# Side-chain changes in a minibinder against a GNAT-family acetyltransferase

The site considered here, on a GNAT-family acetyltransferase from Limosilactobacillus, mixes nonpolar side chains with charged groups, amides and loop backbone. A binder has to cover the nonpolar surface without stripping water from polar groups that it cannot then pair. All structures and binding outcomes below come from computation, not from experiment.

Target sequence: MWQTKRFNELTVTDLYQILALRAQIFVVDQQRIYQDPDGRDQKAIHIFNRDEDGDIVAYARVFLKDDLVSFGRVATSAKVRGQGIGGQLLDKIMQTIQQELPGRQIEIEAQVQVEDFYKRVGFVSEGEPFIYKSTPHIKMVHEPM

Starting binder, 77 residues: NDEELKKDAAIIFYKFYKAVKYKDKKVDKYKKKVKKILKKLKKSDGLEPKQAAKYAKLLLEFAEDEDAMEKYPGNSD

This is the structural model for those sequences.
Amino acid sequence: MWQTKRFNELTVTDLYQILALRAQIFVVDQQRIYQDPDGRDQKAIHIFNRDEDGDIVAYARVFLKDDLVSFGRVATSAKVRGQGIGGQLLDKIMQTIQQELPGRQIEIEAQVQVEDFYKRVGFVSEGEPFIYKSTPHIKMVHEPM
Amino acid sequence: NDEELKKDAAIIFYKFYKAVKYKDKKVDKYKKKVKKILKKLKKSDGLEPKQAAKYAKLLLEFAEDEDAMEKYPGNSD
């Protein structure tokens, strides 16, 4: 079941499970050491899927960055890989931006191995790649919606 | 110094990833560059260079087994 919540609408269980998924994917599986809660969660729109077992299996956060919209922490659990959930999550992100934060350019810093995933919904790459938190990233932009 | 190494690594990692994914004939050229950057990253005492070295090893595995990136499932798909 897809849910969209502001920070103050998250239950303590929601927040715990969100942080657990982010830690599993980005810190444990990707072996990256960084401060994952970074102060942006409090002002973000949280998008996630909770399965029948009560587990959060897909997640992203959408936030304002100056006059721009950005999103990140885009993650899917190993449990749901190969089931099209990543594409559904991306659709939910774009719908949420159009409904809640329209008329702003969207900018993300994508890991290079998912660049083509974002191109499918109209993102274009800008500039040179850079190392961010141990992995190569590329800036990608999308026109206002 | 460390910023220059990170910039070089980002460019080489990106080019190698693309060469493997799209079966570019320059893949062996970029593979050699990844191995050189890996050696430099391993010599650094910094935490972030050591973490980037792990990503370089993943790319080298990806070149031999296209499923290797699927073992690192949190890549924002």

Every change is made in the binder, and each step is compared with the best design so far.

## Step 1: Phe13→Ile and Asn75→Leu

Phe13, in the binder's first helix, rests against target Ile131 and Pro136. Asn75, in its C-terminal loop, only grazes target Gln30, Gln111 and Val114. If the binder takes on Phe13→Ile and Asn75→Leu, its engagement with the target is predicted to be severely impaired. No reliable binding arrangement emerges. Losing the aromatic ring may leave a gap, although either change could be responsible.

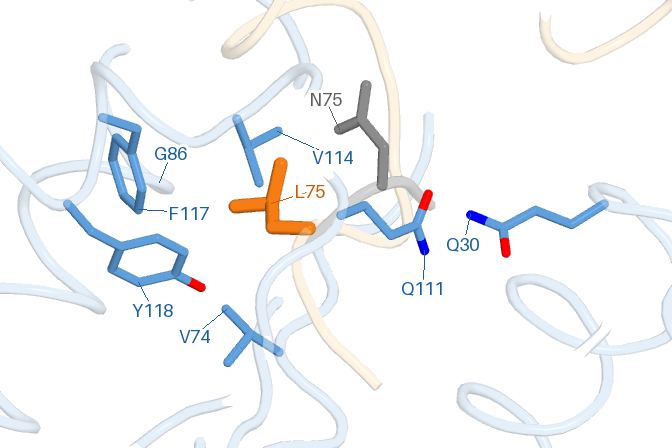
Asn75→Leu near target Gln30, Gln111 and Val114, with the old side chain in gray, the new one in orange and target residues in blue. Throughout, dashed lines are the polar contacts of just the one model drawn; the discussion ignores those that don't recur across predictions.

## Step 2: Ala10→Ile

Ala10, in the first helix, lies against target Pro129, Phe130 and Ile131. Ala10→Ile is a large predicted loss for binding, and the binder can no longer be placed with confidence. The helix probably sits so close here that a methyl group fits but a branched side chain does not.

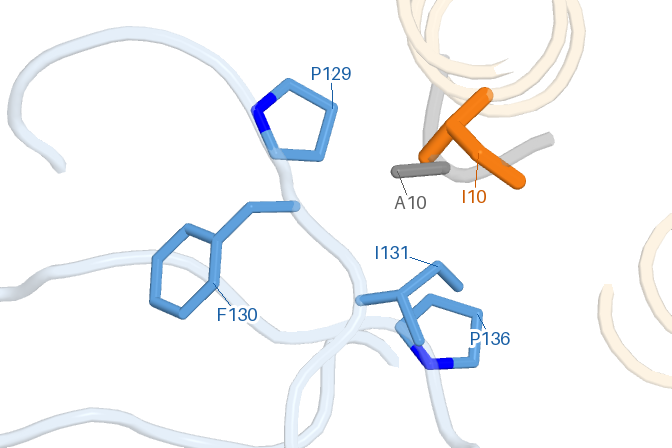
Ala10→Ile beside target Pro129, Phe130 and Ile131.

## Step 3: Lys18→Ala and Asp77→Tyr

Lys18, in the first helix, forms a salt bridge with target Glu115, near the like-charged target Lys119. The terminal Asp77 has no lasting partner. Given Lys18→Ala and Asp77→Tyr, predicted binding drops sharply, and the modelled complex is uncertain. Removing the salt bridge is a plausible cause, but its effect cannot be separated from that of the added tyrosine.

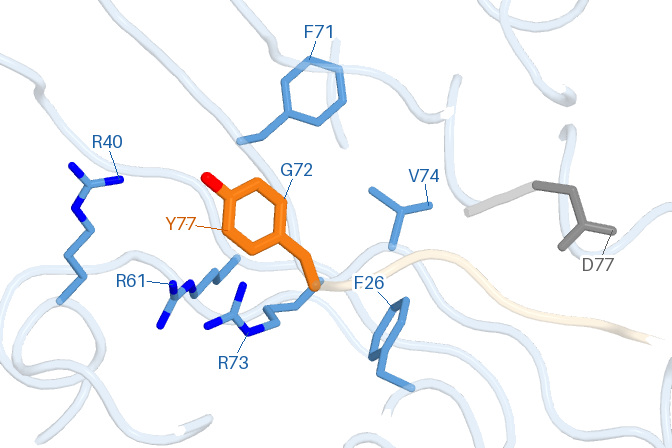
Asp77→Tyr, overlaid on the earlier design's pose, near target Phe26, Arg73 and Val74.

## Step 4: Ile11→Val and Ser76→Thr

Ile11, in the first helix, brushes target Glu128 and Pro129. Ser76, in the terminal loop, touches target Val74 and shares a backbone hydrogen bond with it. Together, Ile11→Val and Ser76→Thr weaken predicted affinity.

Val11 settles against target Pro129, while Thr76 hydrogen-bonds to target Tyr118 and the backbone of Arg73 and Val74. Other contacts form, but binder Phe13 loses target Ile131. This mostly favorable-looking exchange does not explain the decline.

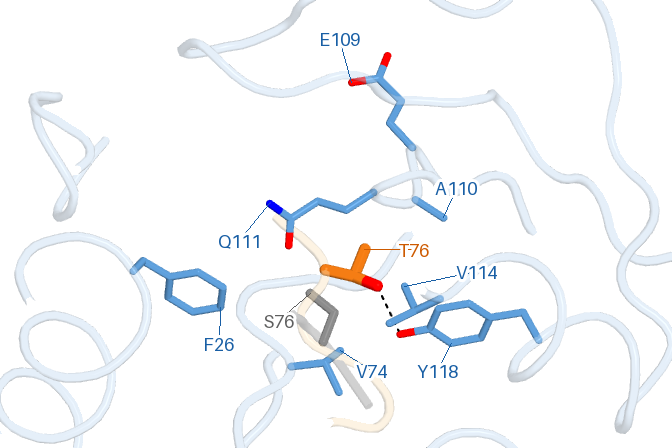
Ser76→Thr near target Val74 and Tyr118.

## Step 5: Ala52→Leu

Ala52, in the third helix, scarcely reaches target Ser134. If we introduce Ala52→Leu, we expect much tighter binding, and this variant becomes the best design so far.

Leu52 contacts both Ile131 and Ser134 of the target. Binder Gln51 gains a hydrogen bond to the backbone of target Gln31, while binder Phe13 gives up target Ile131. Leucine probably fills space that alanine leaves open, burying nonpolar surface.

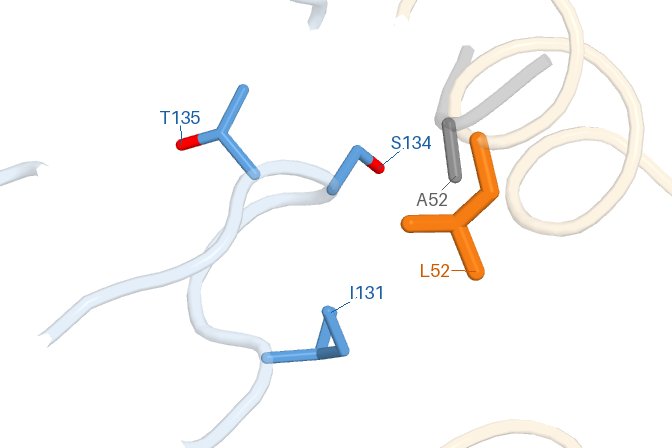
Ala52→Leu beside target Ile131, Ser134 and Thr135.

## Step 6: Ser76→Phe

In the Leu52 design, Ser76 makes a backbone hydrogen bond with target Arg73. If the binder takes on Ser76→Phe, its predicted engagement is preserved, and the change is not kept. The binder repositions, and the ring meets target Val74, Thr76, Val114 and Phe117. That burial may only offset the lost hydrogen bond and the loss of contact between binder Pro73 and target Ile25.

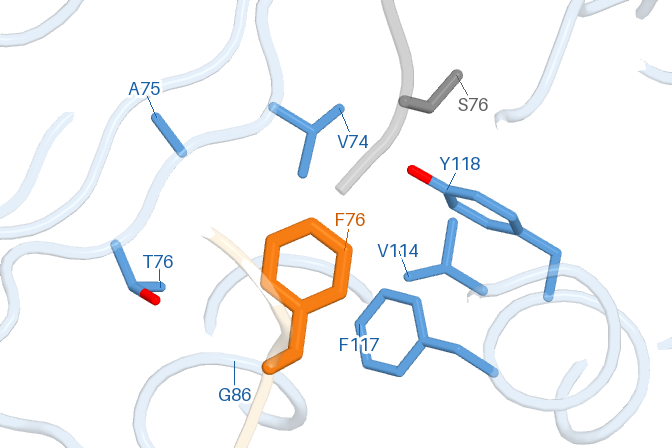
Ser76→Phe, with the old binder overlaid on the new pose, among target Val74, Thr76, Val114 and Phe117.

## Step 7: Ser76→Thr

The same serine, bonded to the backbone of target Arg73, is replaced by threonine. Ser76→Thr is predicted to be binding-neutral and is set aside. Thr76 keeps that bond and adds hydrogen bonds to target Tyr118 and the Val74 backbone. These may merely replace bonds to water, yielding little net benefit.

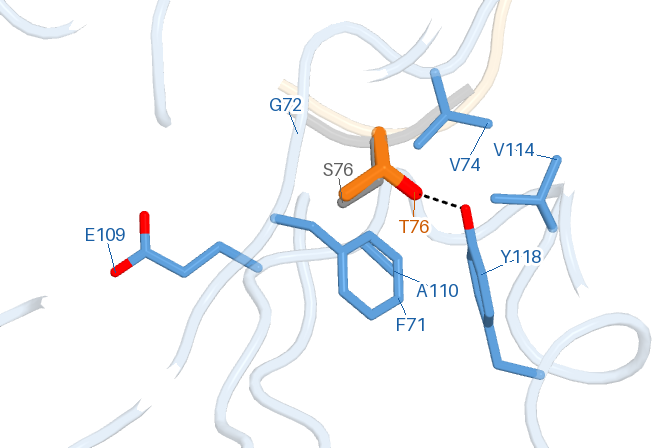
Ser76→Thr beside target Val74, Val114 and Tyr118.

## Step 8: Leu52→His and Tyr55→Met

Leu52 touches target Ile131 and Ser134. Tyr55, one helical turn away, covers target Thr135 and Pro136 and hydrogen-bonds to Gln113. Given Leu52→His and Tyr55→Met, computed binding drops steeply.

His52 retains only target Ser134, and Met55 only Thr135. Binder Leu47, Met69 and Tyr72 also lose contacts, although Ile11 and Leu59 gain some. Poorer coverage of target Ile131 and Pro136 is a likely cause, and both changes may contribute.

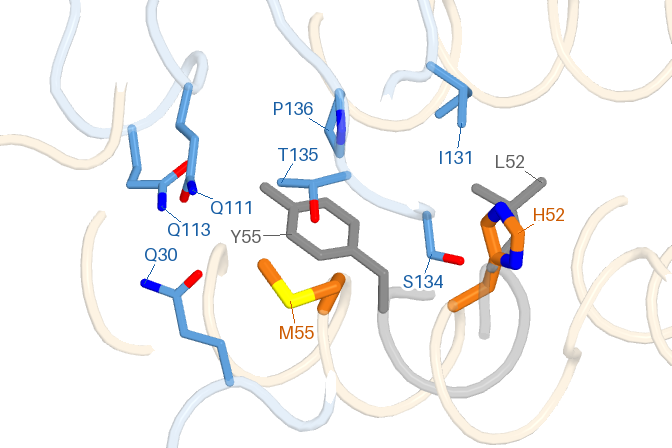
Leu52→His and Tyr55→Met near target Gln113, Ile131, Ser134, Thr135 and Pro136.

## Step 9: Glu48→Leu

Glu48, in the third helix, now makes only glancing contact with target Ile131 and Ser134. Glu48→Leu leaves predicted affinity essentially as it is and is not adopted. Leu48 leans on target Ser134 alone, so it probably buries too little nonpolar surface to matter.

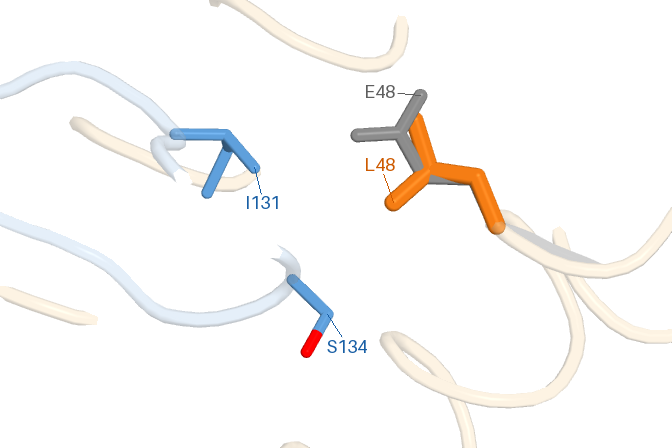
Glu48→Leu near target Ile131 and Ser134.

## Step 10: Gln51→Asn and Pro73→Phe

Gln51, in the third helix, touches target Ser134 and hydrogen-bonds to the Gln31 backbone. Pro73, in the fourth helix, contacts target Ile25. If we introduce Gln51→Asn and Pro73→Phe, we expect steady binding, and neither is kept.

The shorter Asn51 retains target Ser134 but loses the hydrogen bond. The binder moves, bringing Phe73 against target Gln30 and Gln113, while binder Tyr72 leaves Gln113. Gains and losses may cancel.

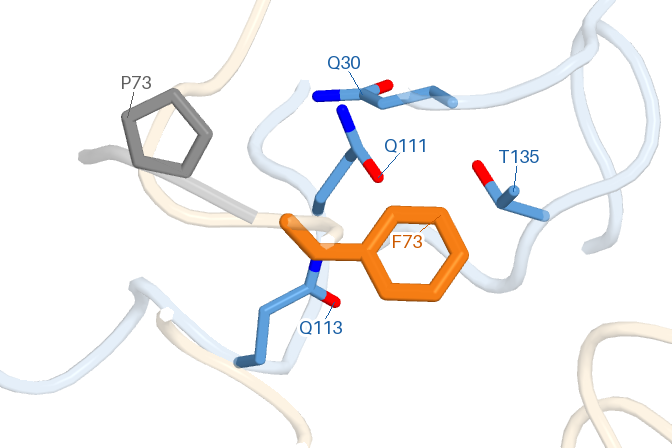
Pro73→Phe, with the old binder overlaid on the new pose, near target Gln30 and Gln113.

## Step 11: Tyr55→Leu and Asp77→Trp

Tyr55 engages target Gln113, Thr135 and Pro136, and Asp77 in this design touches target Tyr132. If the binder takes on Tyr55→Leu and Asp77→Trp, its engagement will likely be greatly impaired.

Leu55 keeps only target Pro136, Trp77 lies against target Val74, and binder Pro73 loses target Ile25. As in step 8, a large decline accompanies removal of the tyrosine, which suggests that its ring or hydroxyl matters, although the tryptophan may share the blame.

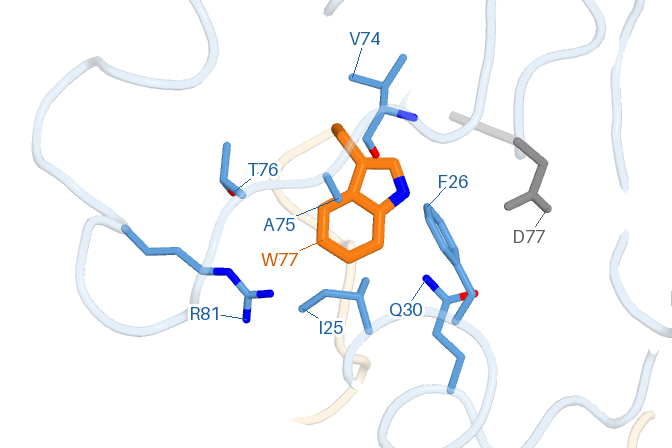
Asp77→Trp, with the old binder overlaid on the new pose, near target Ile25, Phe26 and Val74.

## Step 12: Tyr17→Leu and Tyr55→Leu

Tyr17, in the first helix, lies against target Gln113 and hydrogen-bonds to its backbone. Tyr55 bonds to the same glutamine and covers target Thr135 and Pro136. Combining Tyr17→Leu with Tyr55→Leu is a major predicted loss for binding, with no dependable model of the complex. Leucines offer neither flat rings nor hydroxyls, so this region probably loses both packing and polar partners.

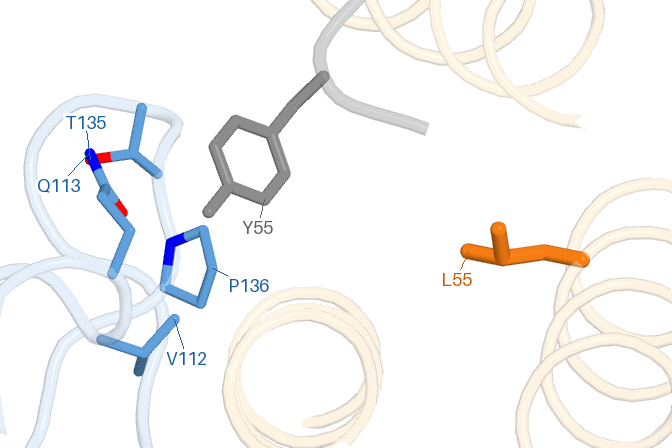
Tyr55→Leu, overlaid on the earlier design's pose, near target Gln113, Thr135 and Pro136.

## Step 13: Tyr17→Phe and Gln51→Glu

Tyr17 and Gln51 hydrogen-bond to the target backbone at Gln113 and Gln31, respectively. Given Tyr17→Phe and Gln51→Glu, predicted binding stays level, and the pair is not retained.

Phe17 still contacts target Gln113, without the hydrogen bond. Glu51 touches target Arg32 and bonds to Ser134 and the Ile33 backbone. The hydroxyl at binder position 17 appears dispensable, unless the glutamate compensates for it.

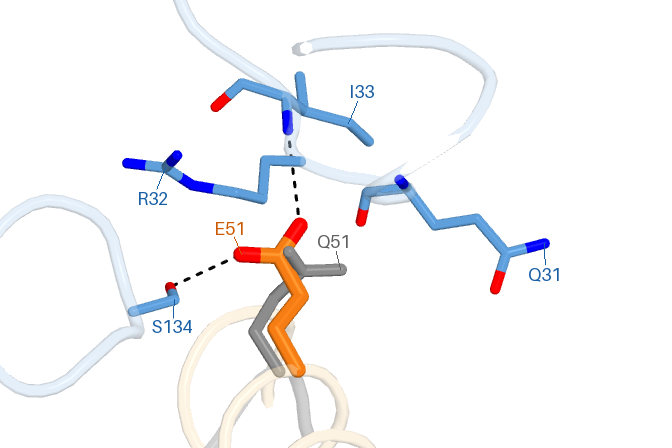
Gln51→Glu among target Gln31, Arg32, Ile33 and Ser134.

## Step 14: Ile11→Val and Gln51→Glu

Ile11 skims target Glu128 and Pro129, while Gln51 engages target Gln31 and Ser134. Ile11→Val with Gln51→Glu leaves computed affinity about where it is, so both are dropped. Val11 contacts target Pro129, and Glu51 repeats its interactions from step 13. Both positions seem to tolerate conservative replacements in this design.

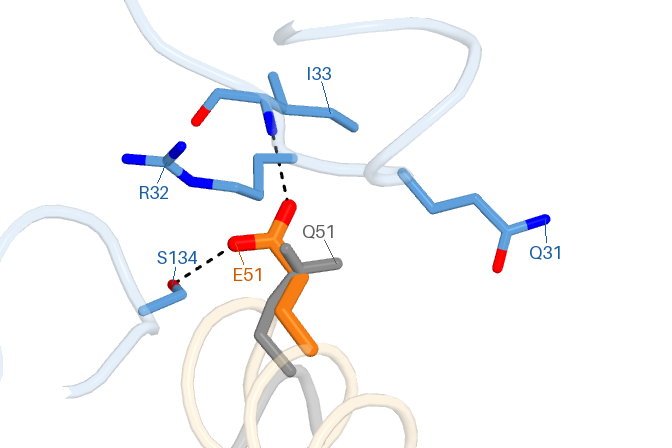
Gln51→Glu beside target Arg32, Ile33 and Ser134.

## Step 15: Pro73→Phe and Ser76→Phe

Pro73 touches target Ile25, and Ser76 bonds to the backbone of target Arg73. If we introduce Pro73→Phe and Ser76→Phe, we expect tighter binding. Both join Leu52 in the best design so far.

The binder adopts a different position, with Phe73 against target Gln30 and Gln113. Phe76 nestles among target Val74, Ala75, Thr76, Gly86, Val114 and Phe117, and makes a backbone hydrogen bond with Gly86. Binder Asp77 gains a salt bridge with target Arg120 and a backbone bond with Gly82. Neither phenylalanine brings a net gain in its earlier step, so the two may cooperate to seat the tail.

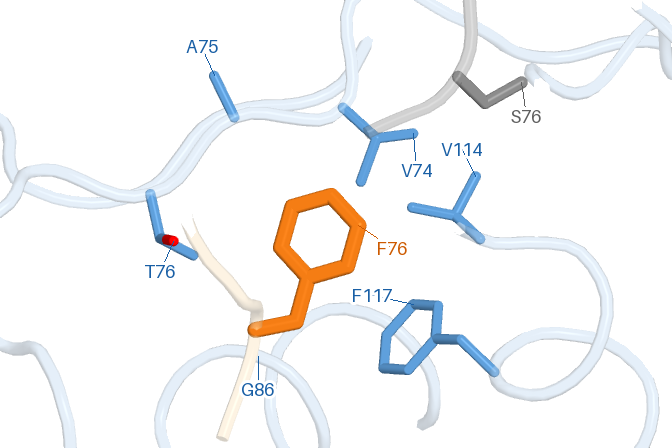
Ser76→Phe, with the old binder overlaid on the new pose, among target Val74, Gly86, Val114 and Phe117.

## Step 16: Tyr14→Arg and Leu52→Lys

Tyr14, in the first helix, lies across target Val112, Glu115 and Pro129 and hydrogen-bonds to Glu115. Leu52 contacts target Ile131 and Ser134. If the binder takes on Tyr14→Arg and Leu52→Lys, its predicted engagement is badly impaired, and no trustworthy placement is found. Both changes put charge against partly nonpolar surface, where shedding water is probably costly.

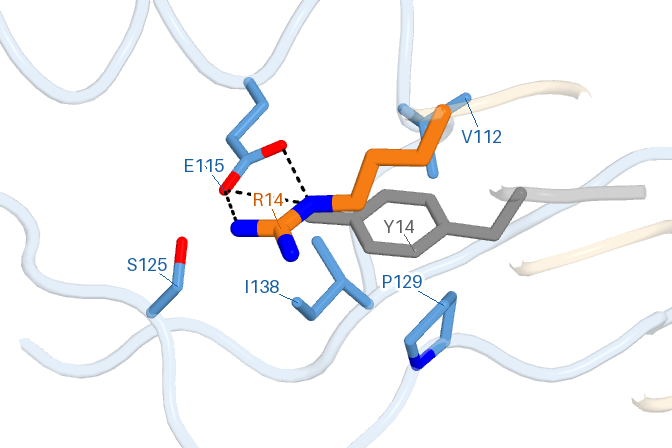
Tyr14→Arg near target Val112, Glu115 and Pro129.

## Step 17: Lys6→Arg and Tyr72→Lys

Lys6, in the first helix, touches target Ile131. Tyr72, in the fourth, contacts target Gln30 and hydrogen-bonds to its backbone. Lys6→Arg with Tyr72→Lys is a predicted gain for binding, and both enter the best design so far.

Arg6 keeps its contact with target Ile131 and adds a hydrogen bond to that residue's backbone. Lys72 lies along target Gln30 and Gln31. Arginine's extra hydrogen-bond donors may help, but neither change is tested alone. Binder Tyr55 loses its bond to target Gln113, suggesting that this bond is less important than the ring's packing.

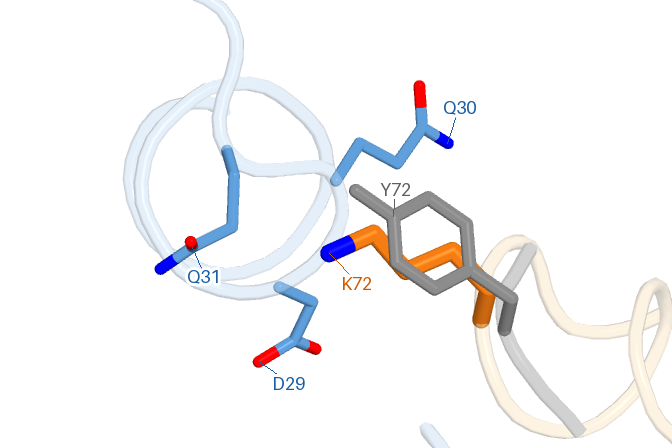
Tyr72→Lys beside target Asp29, Gln30 and Gln31.

## Step 18: Lys72→Gly and Asp77→Asn

Lys72 contacts target Gln30 and Gln31, while Asp77 pairs with target Arg120 and the Gly82 backbone. Given Lys72→Gly and Asp77→Asn, predicted binding drops.

Gly72 hardly reaches the target. Asn77 relocates to target Val74, Glu109 and Ala110, and binder Phe73 loses target Gln113. Binder Tyr17 and Tyr55 regain hydrogen bonds to target Gln113, apparently without making up the difference. The lost salt bridge and glycine's tendency to loosen a helix are both plausible causes.

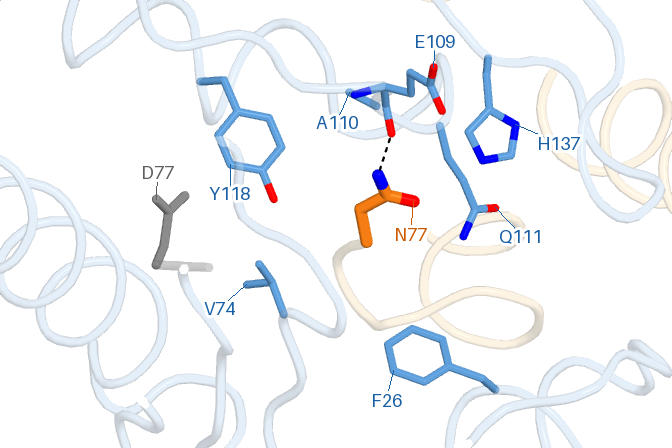
Asp77→Asn, with the old binder overlaid on the new pose, near target Val74, Glu109 and Ala110.

## The resulting design

The overall best is the step 17 design, which carries Lys6→Arg, Ala52→Leu, Tyr72→Lys, Pro73→Phe and Ser76→Phe. Its interface is modelled confidently, and it is predicted to bind far better than the starting design.

Final sequence: NDEELRKDAAIIFYKFYKAVKYKDKKVDKYKKKVKKILKKLKKSDGLEPKQLAKYAKLLLEFAEDEDAMEKKFGNFD

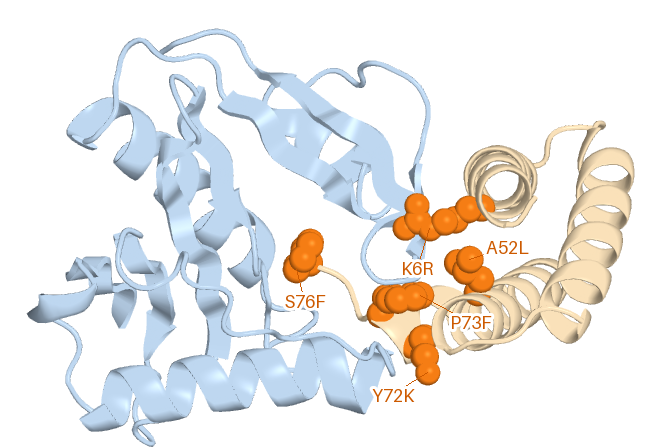
The final complex, with the target in pale blue, the binder in pale orange and side chains that differ from the start as orange spheres.

## What this target wants from a binder

The predictions favor close nonpolar coverage of the target from Pro129 to Pro136. The clearest evidence is for a small residue at binder position 10 and leucine at 52. Aromatic residues at binder positions 13, 14, 17 and 55 also appear worth keeping, although they are only ever changed in pairs.

At the binder's tail, the predictions favor phenylalanines at 73 and 76 together, the first against target Gln30 and Gln113 and the second beside Val74, Val114 and Phe117. Arg6 and Lys72 are likewise favored as a pair. In the modelled interface, binder Lys18, Lys21 and Asp77 supply complementary charges for target Glu115, Asp116 and Arg120. Binder positions 11, 48 and 51 appear more tolerant.

The predictions argue against bulk at binder position 10 and, less directly, against polar or charged residues at 52, replacement of the interface rings with nonaromatic side chains, and loss of the salt bridges. Extra hydrogen bonds alone do not reliably improve predicted binding at this site.